A nanobody against a bacterial beta-barrel assembly-enhancing protease

The target is a bacterial beta-barrel assembly-enhancing protease, represented by a chain that may be just one domain of the protein. The site is a largely helical surface that mixes hydrophobic and charged side chains. The binder is a nanobody with three recognition loops, CDR1, CDR2 and CDR3, numbered sequentially along its chain and not by an antibody scheme.

Target sequence: MSESTRRQKLEQMLAQEPDDPFLQYALAIECAAQGDTPTALDWFEKLTREHPDYIPAYYQYGKLLLQLGHQREAEQVLQRGIREAHRAGELHAAEEMEALLTGLA

Starting nanobody: QVQLVESGGGLVQAGGSLRLSCAASGFTLSSALTYWYRQAPGKEREWVAAISSSRGYTRYADSVKGRFTISRDNAKNTVYLQMNSLKPEDTAVYYCNVFALGSGGRLYEYWGQGTQVTVSA

Backbone model:
């Protein structure tokens, strides 16, 4: 199945469940993989705003921002993600985001 | 190693019931999207039902609404398809299809090998 077909399938699924955080996340990842960075960033922003307890989003959002050279924004996203991961007891996720921040120092 | 194993198919008379199971190993279904598809001989594979990852929202094709129920048992890492009021046109191989997160947070798609359901008149 081609990448464009994979994105189309995700968009069709999301149209049926527009508030599903897993589908929003999957679409953001696919858009980023295709080089559609503006769309990926829009979905990550919406996802973290509307589903702050969806921990996987913060690592990937922050990583994308770092790849774009947006260091200040990436730090803010990763720091928020660390707080949300600790609140949820997701210690491995918090450690992964802390490692990304340490690499910035 | 990732595996999806369907079971619970068989021969049943019209009006009867079956429960299909899709058991996963190598990843957690509670963090995955699970679909049931079916394929009758000479026809394209068609979507039947879906259960969302964390929220457990369910959706059904019109042809099965009110007769089929998808559910998930997170403790057993298994998704079920309860099929009631079966009709001969439900005869097909039924497949479990899962989207799960892999390394790097990327989405991977998995398919089971299928289980045969045959509904006699």
């Amino acid at each position: 199945m081609s990448e464009s077909t994979r994105r189309q399938k995700l968009e069709q699924m999301l149209a049926q469940e527009p508030d599903d955080p897993f589908l929003q996340y999957a679409l953001a990842i696919e858009c980023a993989a295709q080089g559609d960075t503006p769309t990926a960033l829009d979905w990550f922003e919406k996802l973290t705003r509307e589903h702050p307890d969806y921990i996987p989003a913060y690592y990937q959002y922050g990583k994308l921002l770092l790849q774009l050279g947006h260091q200040r924004e990436a730090e803010q996203v990763l720091q928020r993600g660390i707080r949300e991961a600790h609140r949820a007891g997701e210690l491995h996720a918090a450690e992964e985001m802390e490692a990304l921040l340490t690499g910035l120092a | 190693q990732v595996q999806l194993v369907e079971s619970g198919g068989g021969l049943v008379q019209a009006g009867g019931s079956l429960r299909l199971s899709c058991a996963a190993s190598g990843f957690t279904l509670s963090s995955a999207l699970t679909y049931w598809y079916r394929q009758a001989p000479g026809k394209e594979r068609e979507w039947v039902a879906a259960i969302s990852s964390s929220r457990g929202y369910t959706r059904y094709a019109d042809s099965v609404k009110g007769r089929f129920t998808i559910s998930r048992d997170n403790a057993k890492n298994t998704v079920y398809l309860q099929m009631n009021s079966l009709k001969p046109e439900d005869t097909a191989v039924y497949y479990c299809n899962v989207f799960a997160l892999g390394s790097g947070g990327r989405l991977y798609e998995y398919w089971g090998q299928g289980t045969q359901v045959t509904v006699s008149a």

Every structure and outcome here is a computed prediction, with no affinity measurement behind it.

In the starting model, binder residues Leu33, Ser53, Leu101 and Leu107 gather around the target's Phe22, while Tyr35 and Phe99 rest against its Met13. The binder's Glu109 forms a salt bridge with target Lys9. Each round alters the incumbent, the best design so far, and is judged against it. All substitutions are in the binder.

1. Leu107Tyr, in CDR3, gives a poorer predicted binder. The leucine lies against target Phe22 and Ala26, and its backbone hydrogen-bonds to target Arg6. The variant cannot be placed reliably, so the tyrosine's contacts are unknown. A long, rigid ring may fit this arrangement less easily than a compact, branched side chain. The starting design remains the incumbent.

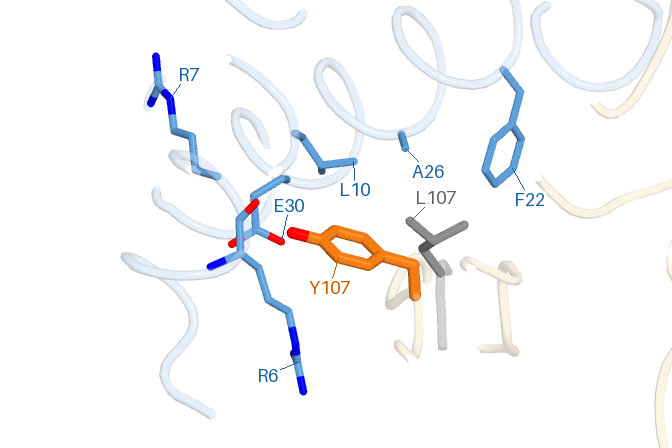
Leu107Tyr near target Arg6, Phe22 and Ala26, with the old side chain gray, the new one orange and target residues blue. These views use one predicted model apiece and draw its polar contacts as dashes; the description keeps to bonds found in a majority of the models.

2. Arg59Ala/Gly104Gln/Leu107Trp is a far poorer predicted binder and is discarded. Alanine removes the CDR2 side chain that leans on target Gln16, where Arg59 also makes a hydrogen bond. Glutamine replaces a flexible CDR3 glycine whose backbone bonds to target Gln60, and tryptophan brings much more bulk beside target Phe22 and Ala26. No dependable pose emerges, and the loss cannot be assigned to any one substitution.

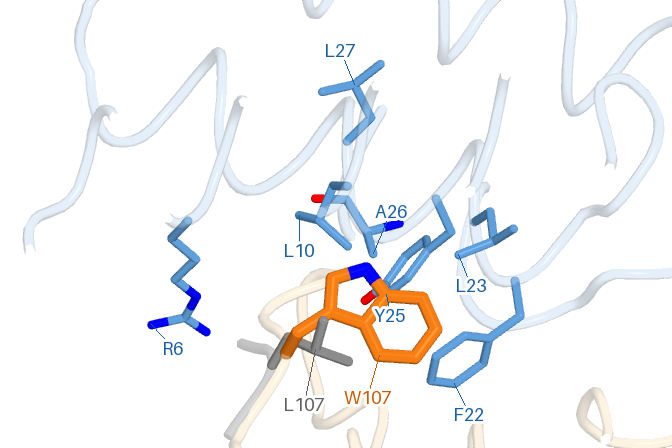
Leu107Trp, laid onto the earlier design's pose, near target Leu10, Phe22 and Ala26.

3. With Tyr57Lys in CDR2, predicted binding is about the same. Tyrosine only grazes target Glu17, and lysine does likewise. Opposite charges might be expected to help, but no salt bridge forms, and a flexible lysine at the rim probably stays mostly in water. The incumbent keeps Tyr57.

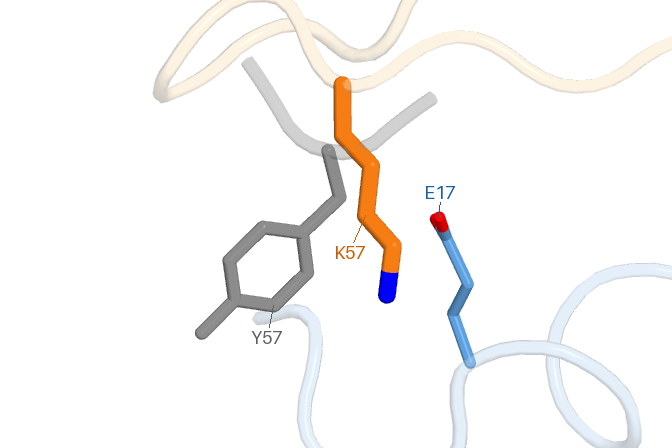
Tyr57Lys beside target Glu17.

4. A far poorer predicted binder comes from Ser54Arg/Phe99Arg/Glu109Asn, and the incumbent stands. Ser54, in CDR2, only brushes target Pro21, but in CDR3 Phe99 covers target Lys9 and Met13, and Glu109 pairs with that same lysine. The variant has no trustworthy pose. Adding a positive charge near Lys9 while removing its acidic partner is a plausible cause, though the substitutions are not tested separately.

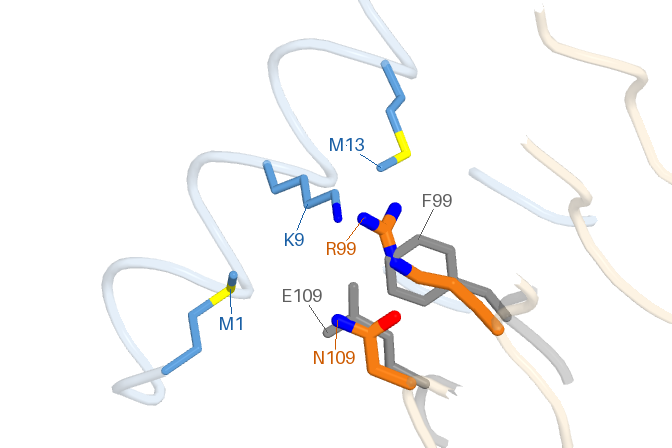
Phe99Arg and Glu109Asn, laid onto the earlier design's pose, near target Lys9 and Met13.

5. Tyr35Phe/Tyr57Phe/Leu107Arg makes a poorer predicted binder and is not kept. Hydroxyl groups disappear from Tyr35, which meets target Met13 from CDR1, and from the peripheral Tyr57. Arginine puts a charge where leucine meets the hydrophobic Phe22 and Ala26, close to the target's own Arg6. That looks the least suitable change, but with the binding geometry uncertain it remains only a suspect.

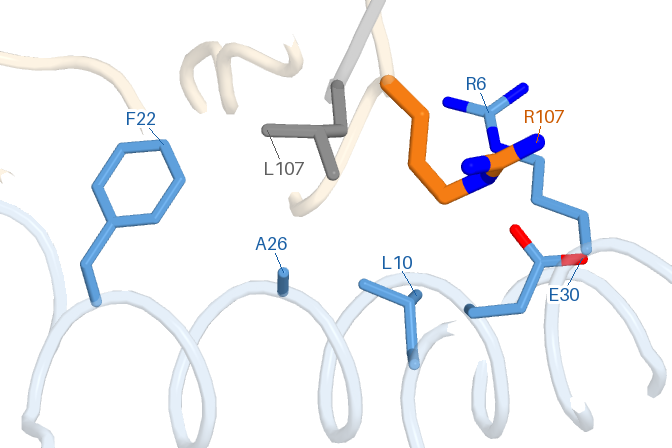
Leu107Arg, laid onto the earlier design's pose, near target Arg6, Phe22 and Ala26.

6. Leu107Phe also yields a poorer predicted binder, so leucine stays. Phenylalanine preserves the hydrophobic character that suits target Phe22 and Ala26, yet the complex no longer settles into a convincing pose. The tyrosine hydroxyl therefore seems insufficient to explain round 1. In the starting design, the size or shape of the ring is the likelier difficulty.

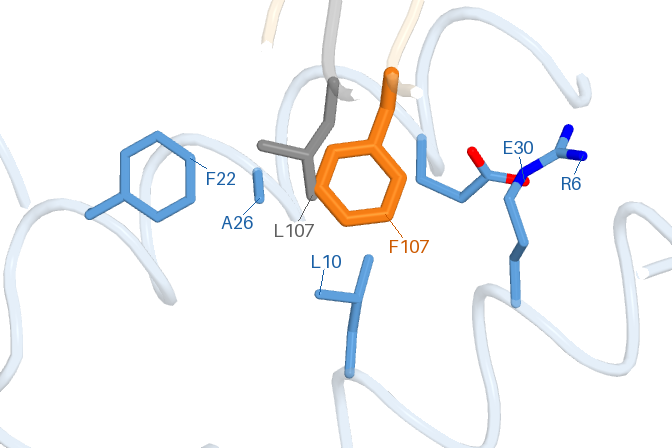
Leu107Phe among target Arg6, Leu10, Phe22 and Ala26.

7. Leu33Ile, in CDR1, is neither a better nor a poorer predicted binder. Isoleucine keeps leucine's contacts with target Phe22 and Leu23 and also reaches Met13. Elsewhere, binder Arg59 gains a salt bridge to target Glu17, while the backbone of binder Gly105 loses its hydrogen bond to target Tyr25. This hydrophobic patch appears to accept either isomer, and the incumbent retains Leu33.

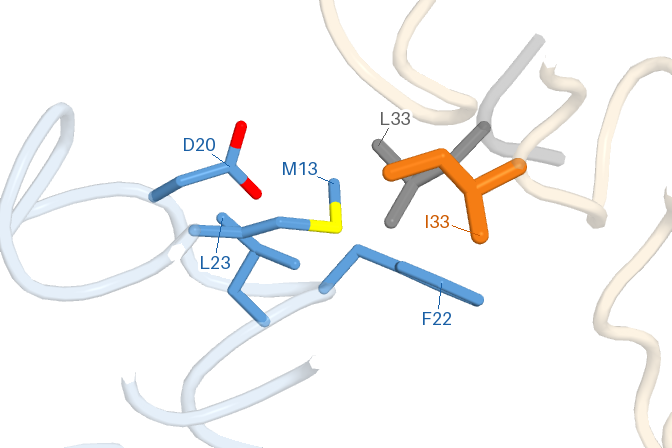
Leu33Ile with target Met13, Phe22 and Leu23.

8. Tyr108His, in CDR3, leaves predicted binding essentially unchanged. The tyrosine makes only glancing contact with target Arg6, and the smaller histidine has no persistent partner on the target. The lost contact apparently contributes little. The substitution is not carried forward.

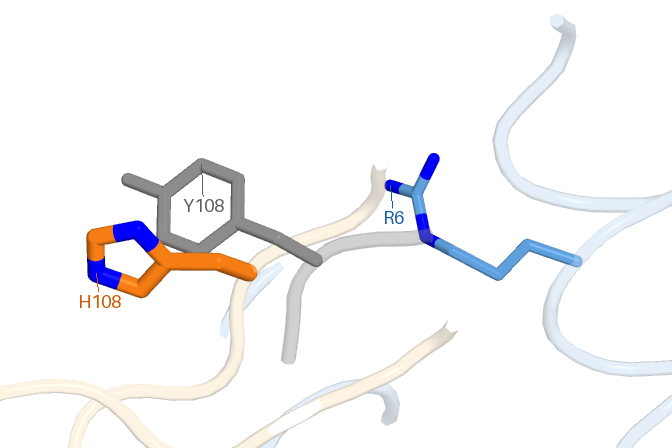
Tyr108His near target Arg6.

9. The Tyr35Ser variant is a poorer predicted binder. Tyrosine lies against target Met13, and aromatic rings make good partners for methionine's polarizable, sulfur-containing side chain. Serine keeps a hydroxyl but gives up both the ring and its reach. Although the variant's pose is unresolved, the result suggests that bulk matters here, and Tyr35 stays.

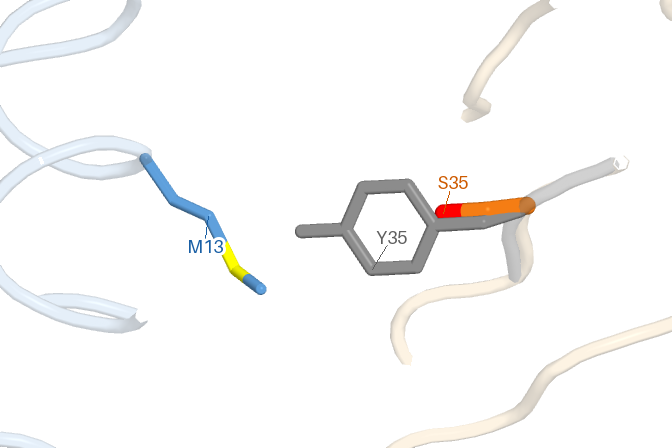
Tyr35Ser, laid onto the earlier design's pose, beside target Met13.

10. Ser31Arg/Phe99Arg/Tyr108Glu produces a far poorer predicted binder and is set aside. Ser31, in CDR1, and Tyr108 sit at the fringes of target Phe22 and Arg6 respectively, whereas Phe99 is well engaged with Lys9 and Met13. The variant finds no reliable placement. Glu109 is intact this time, which draws suspicion to the Phe99Arg shared with round 4, although the other new charges may contribute.

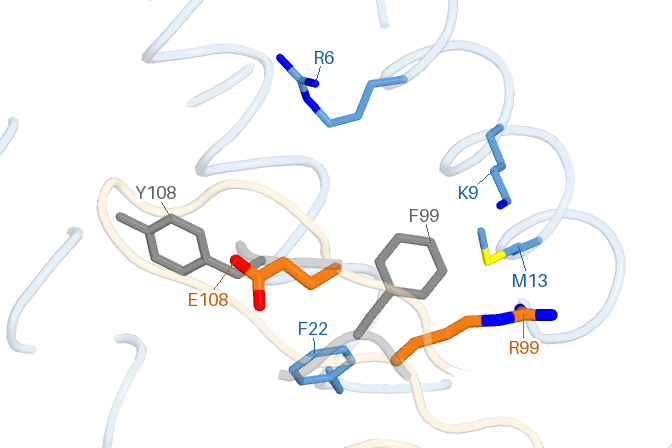
Phe99Arg and Tyr108Glu near target Arg6, Lys9, Met13 and Phe22.

11. Arg55Leu, in CDR2, results in a poorer predicted binder, and the arginine is retained. It makes only light contact with target Asp19, Pro21 and His51, and the leucine variant has no well-defined pose. These contacts do not explain the loss. One possibility is that the positive charge complements the acidic loop around Asp19 from a distance.

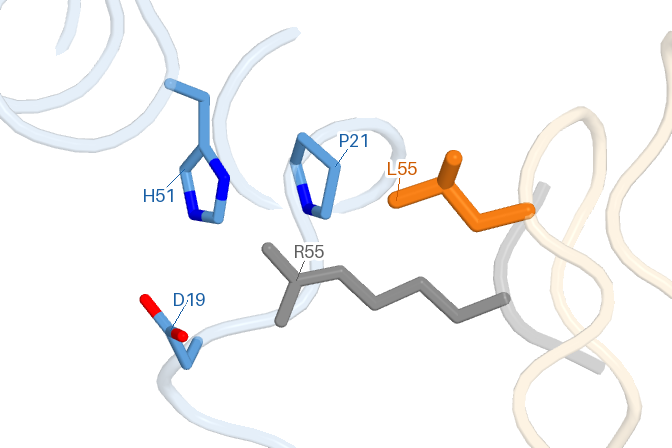
Arg55Leu near target Asp19, Pro21 and His51.

12. Phe99Arg/Gly102Leu/Glu109Asn, all in CDR3, is a far poorer predicted binder, leaving the incumbent in place. Gly102 has no lasting contact with the target, though leucine could restrict the loop's shape. The other substitutions again take the ring away from target Lys9 and Met13 and the acid away from Lys9. The pose is uncertain, but every variant with Arg99 suffers a large loss, consistent with an unwelcome positive charge there. It is never tested alone.

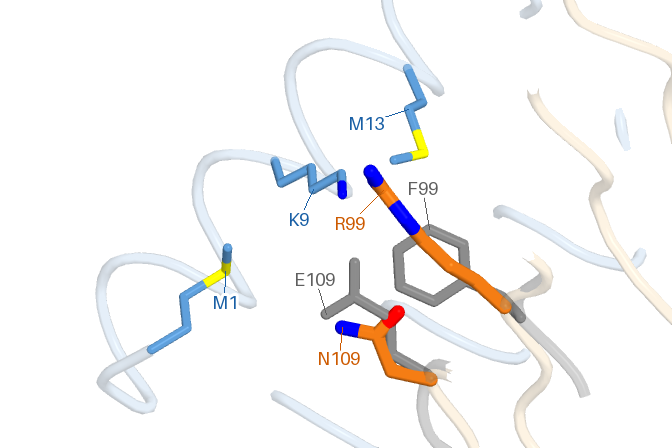
Phe99Arg and Glu109Asn, laid onto the earlier design's pose, beside target Lys9 and Met13.

13. Gly104Arg, in CDR3, gives a far better predicted binder. Glycine offers only a backbone hydrogen bond to target Gln60. Arginine keeps this, adds a backbone bond to target Glu96, and lies against target Tyr59 and Glu96. Its long side chain probably helps by covering surface that glycine cannot reach, and its charge suits an acidic neighbor, although no salt bridge is seen. Meanwhile binder Tyr35 trades its contact with target Met13 for a hydrogen bond to the Lys9 backbone, and binder Tyr37 comes against target Glu3 and Lys9. The gain may thus reflect a wider adjustment. This variant becomes the incumbent.

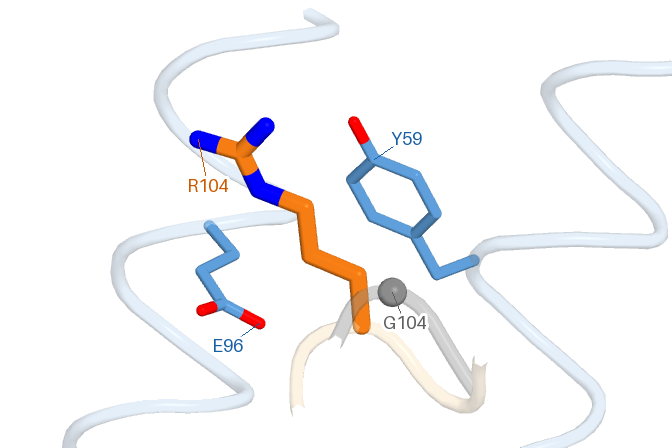
Gly104Arg with target Tyr59 and Glu96, the old binder laid onto the new pose.

14. Ser31Tyr/Phe99Tyr/Leu107Tyr is a better predicted binder and takes over as incumbent, with Arg104 retained. Where Ser31 merely skims target Phe22, Tyr31 spreads over target Tyr54, Ile55, Pro56 and Glu90, hydrogen-bonding to Glu90 and, through backbone, to Tyr54. In the previous incumbent Phe99 lies against target Arg6 and Lys9; Tyr99 hydrogen-bonds to Lys9 and covers Met13 and Phe22. Tyr107 keeps leucine's contacts with target Phe22 and Ala26 but exchanges Ile29 for Leu10. The pose shifts as well: binder Tyr35 returns from Lys9 to Met13, and binder Leu33 and Ser53 make new contacts with target Asp20. Tyrosine's combination of ring and hydroxyl plausibly suits this mixed surface, but no single substitution can claim the gain. Leu107Tyr, unfavorable alone in round 1, may be accommodated by the altered pose.

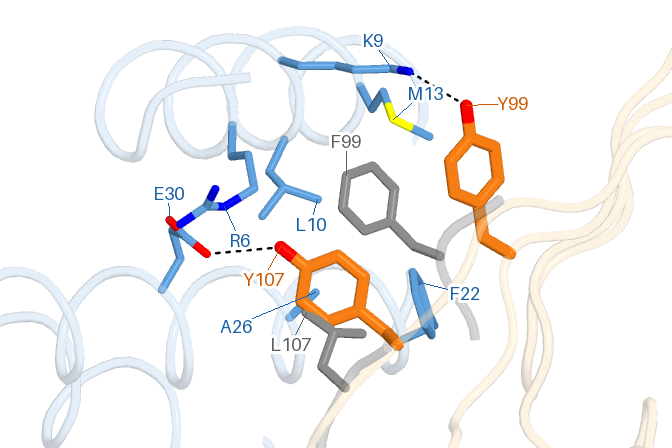
Leu107Tyr and Phe99Tyr with target Lys9, Leu10, Met13, Phe22 and Ala26.

15. Leu33Tyr makes a far poorer predicted binder and is dropped. Leucine sits against target Asp20, Phe22 and Leu23. Tyrosine gives up Leu23 and reaches to Glu17, where it forms a hydrogen bond. Around it, binder Ser53 loses a hydrogen bond to target Asp20, binder Arg59 loses one to the Gln16 backbone, and binder Leu101 parts from target Tyr54. Binder Arg106 gains salt bridges to target Glu3 and Glu30 but also approaches the like-charged Arg6. Since isoleucine is tolerated in round 7, the larger ring probably disturbs a close fit, at a cost the new polar contacts do not repay.

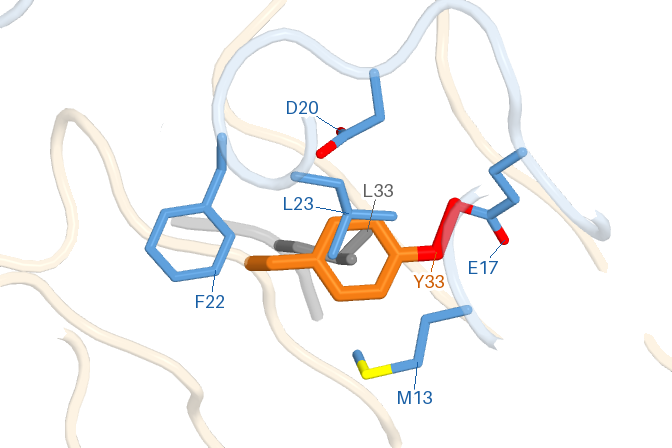
Leu33Tyr among target Glu17, Asp20, Phe22 and Leu23.

16. Glu109Arg is likewise a far poorer predicted binder. The salt bridge with target Lys9 gives way to two positive charges in close proximity, and binder Ser53 loses its packing against target Phe22. This single substitution points to charge complementarity at Lys9, and agrees with the losses in the variants containing Glu109Asn. The incumbent keeps its glutamate.

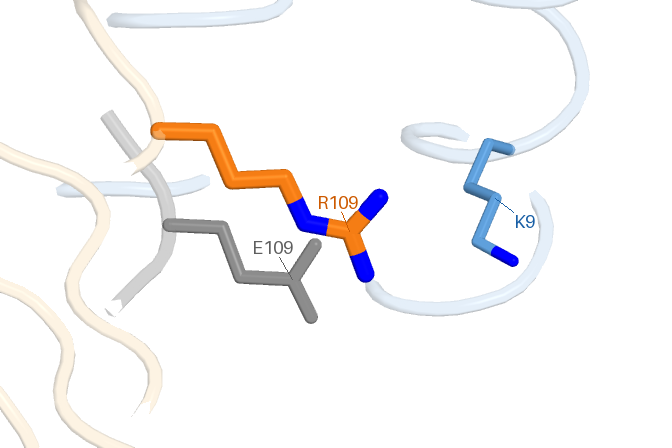
Glu109Arg beside target Lys9.

17. With Tyr99Gly, the design becomes a far poorer predicted binder, so Tyr99 stays. The hydrogen bond to target Lys9 and the cover over Met13 vanish, leaving only a faint touch on Phe22. The pose moves, binder Arg59 loses its bond to the target Gln16 backbone, and binder Leu101 leaves target Tyr54 and Pro56. The ring, whether phenylalanine or tyrosine, appears to brace the interface well beyond its own contacts.

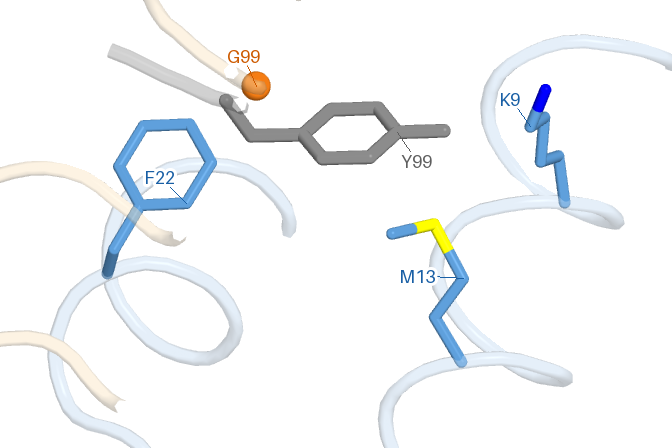
Tyr99Gly with target Lys9, Met13 and Phe22.

The best design overall is that of round 14, carrying Ser31Tyr/Phe99Tyr/Gly104Arg/Leu107Tyr. It is a far better predicted binder than the starting nanobody, and its interface is modelled with confidence.

Final nanobody: QVQLVESGGGLVQAGGSLRLSCAASGFTLSYALTYWYRQAPGKEREWVAAISSSRGYTRYADSVKGRFTISRDNAKNTVYLQMNSLKPEDTAVYYCNVYALGSRGRYYEYWGQGTQVTVSA

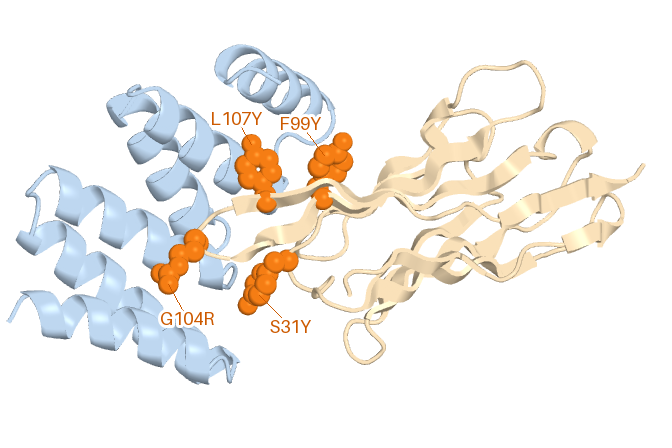
The final complex, with the target pale blue, the binder pale orange and side chains that differ from the start as orange spheres.

The predictions favor a binder that encloses the target's hydrophobic patch around Phe22 and Met13. On the binder, this calls for a compact aliphatic residue at 33, aromatic rings at 35 and 99, and Leu101 lying across target Phe22, Tyr25, Tyr54 and Pro56. Position 107 prefers leucine in the starting design and accepts tyrosine in the final combination, where Tyr31 also extends the interface toward target Glu90. Arginine at 104 brings the clearest single gain, although it is not among the main contacts of the final, shifted pose.

Around this core, the models favor an acid at binder position 109 facing target Lys9, Ser53 bonded to target Asp20, and Arg59 against target Gln16 and Glu17. Arg55 is worth keeping despite its light contacts, while positions 57 and 108 show some latitude. The predictions discourage positive charge near target Lys9, small side chains at binder positions 35 or 99, and a bulky ring at 33.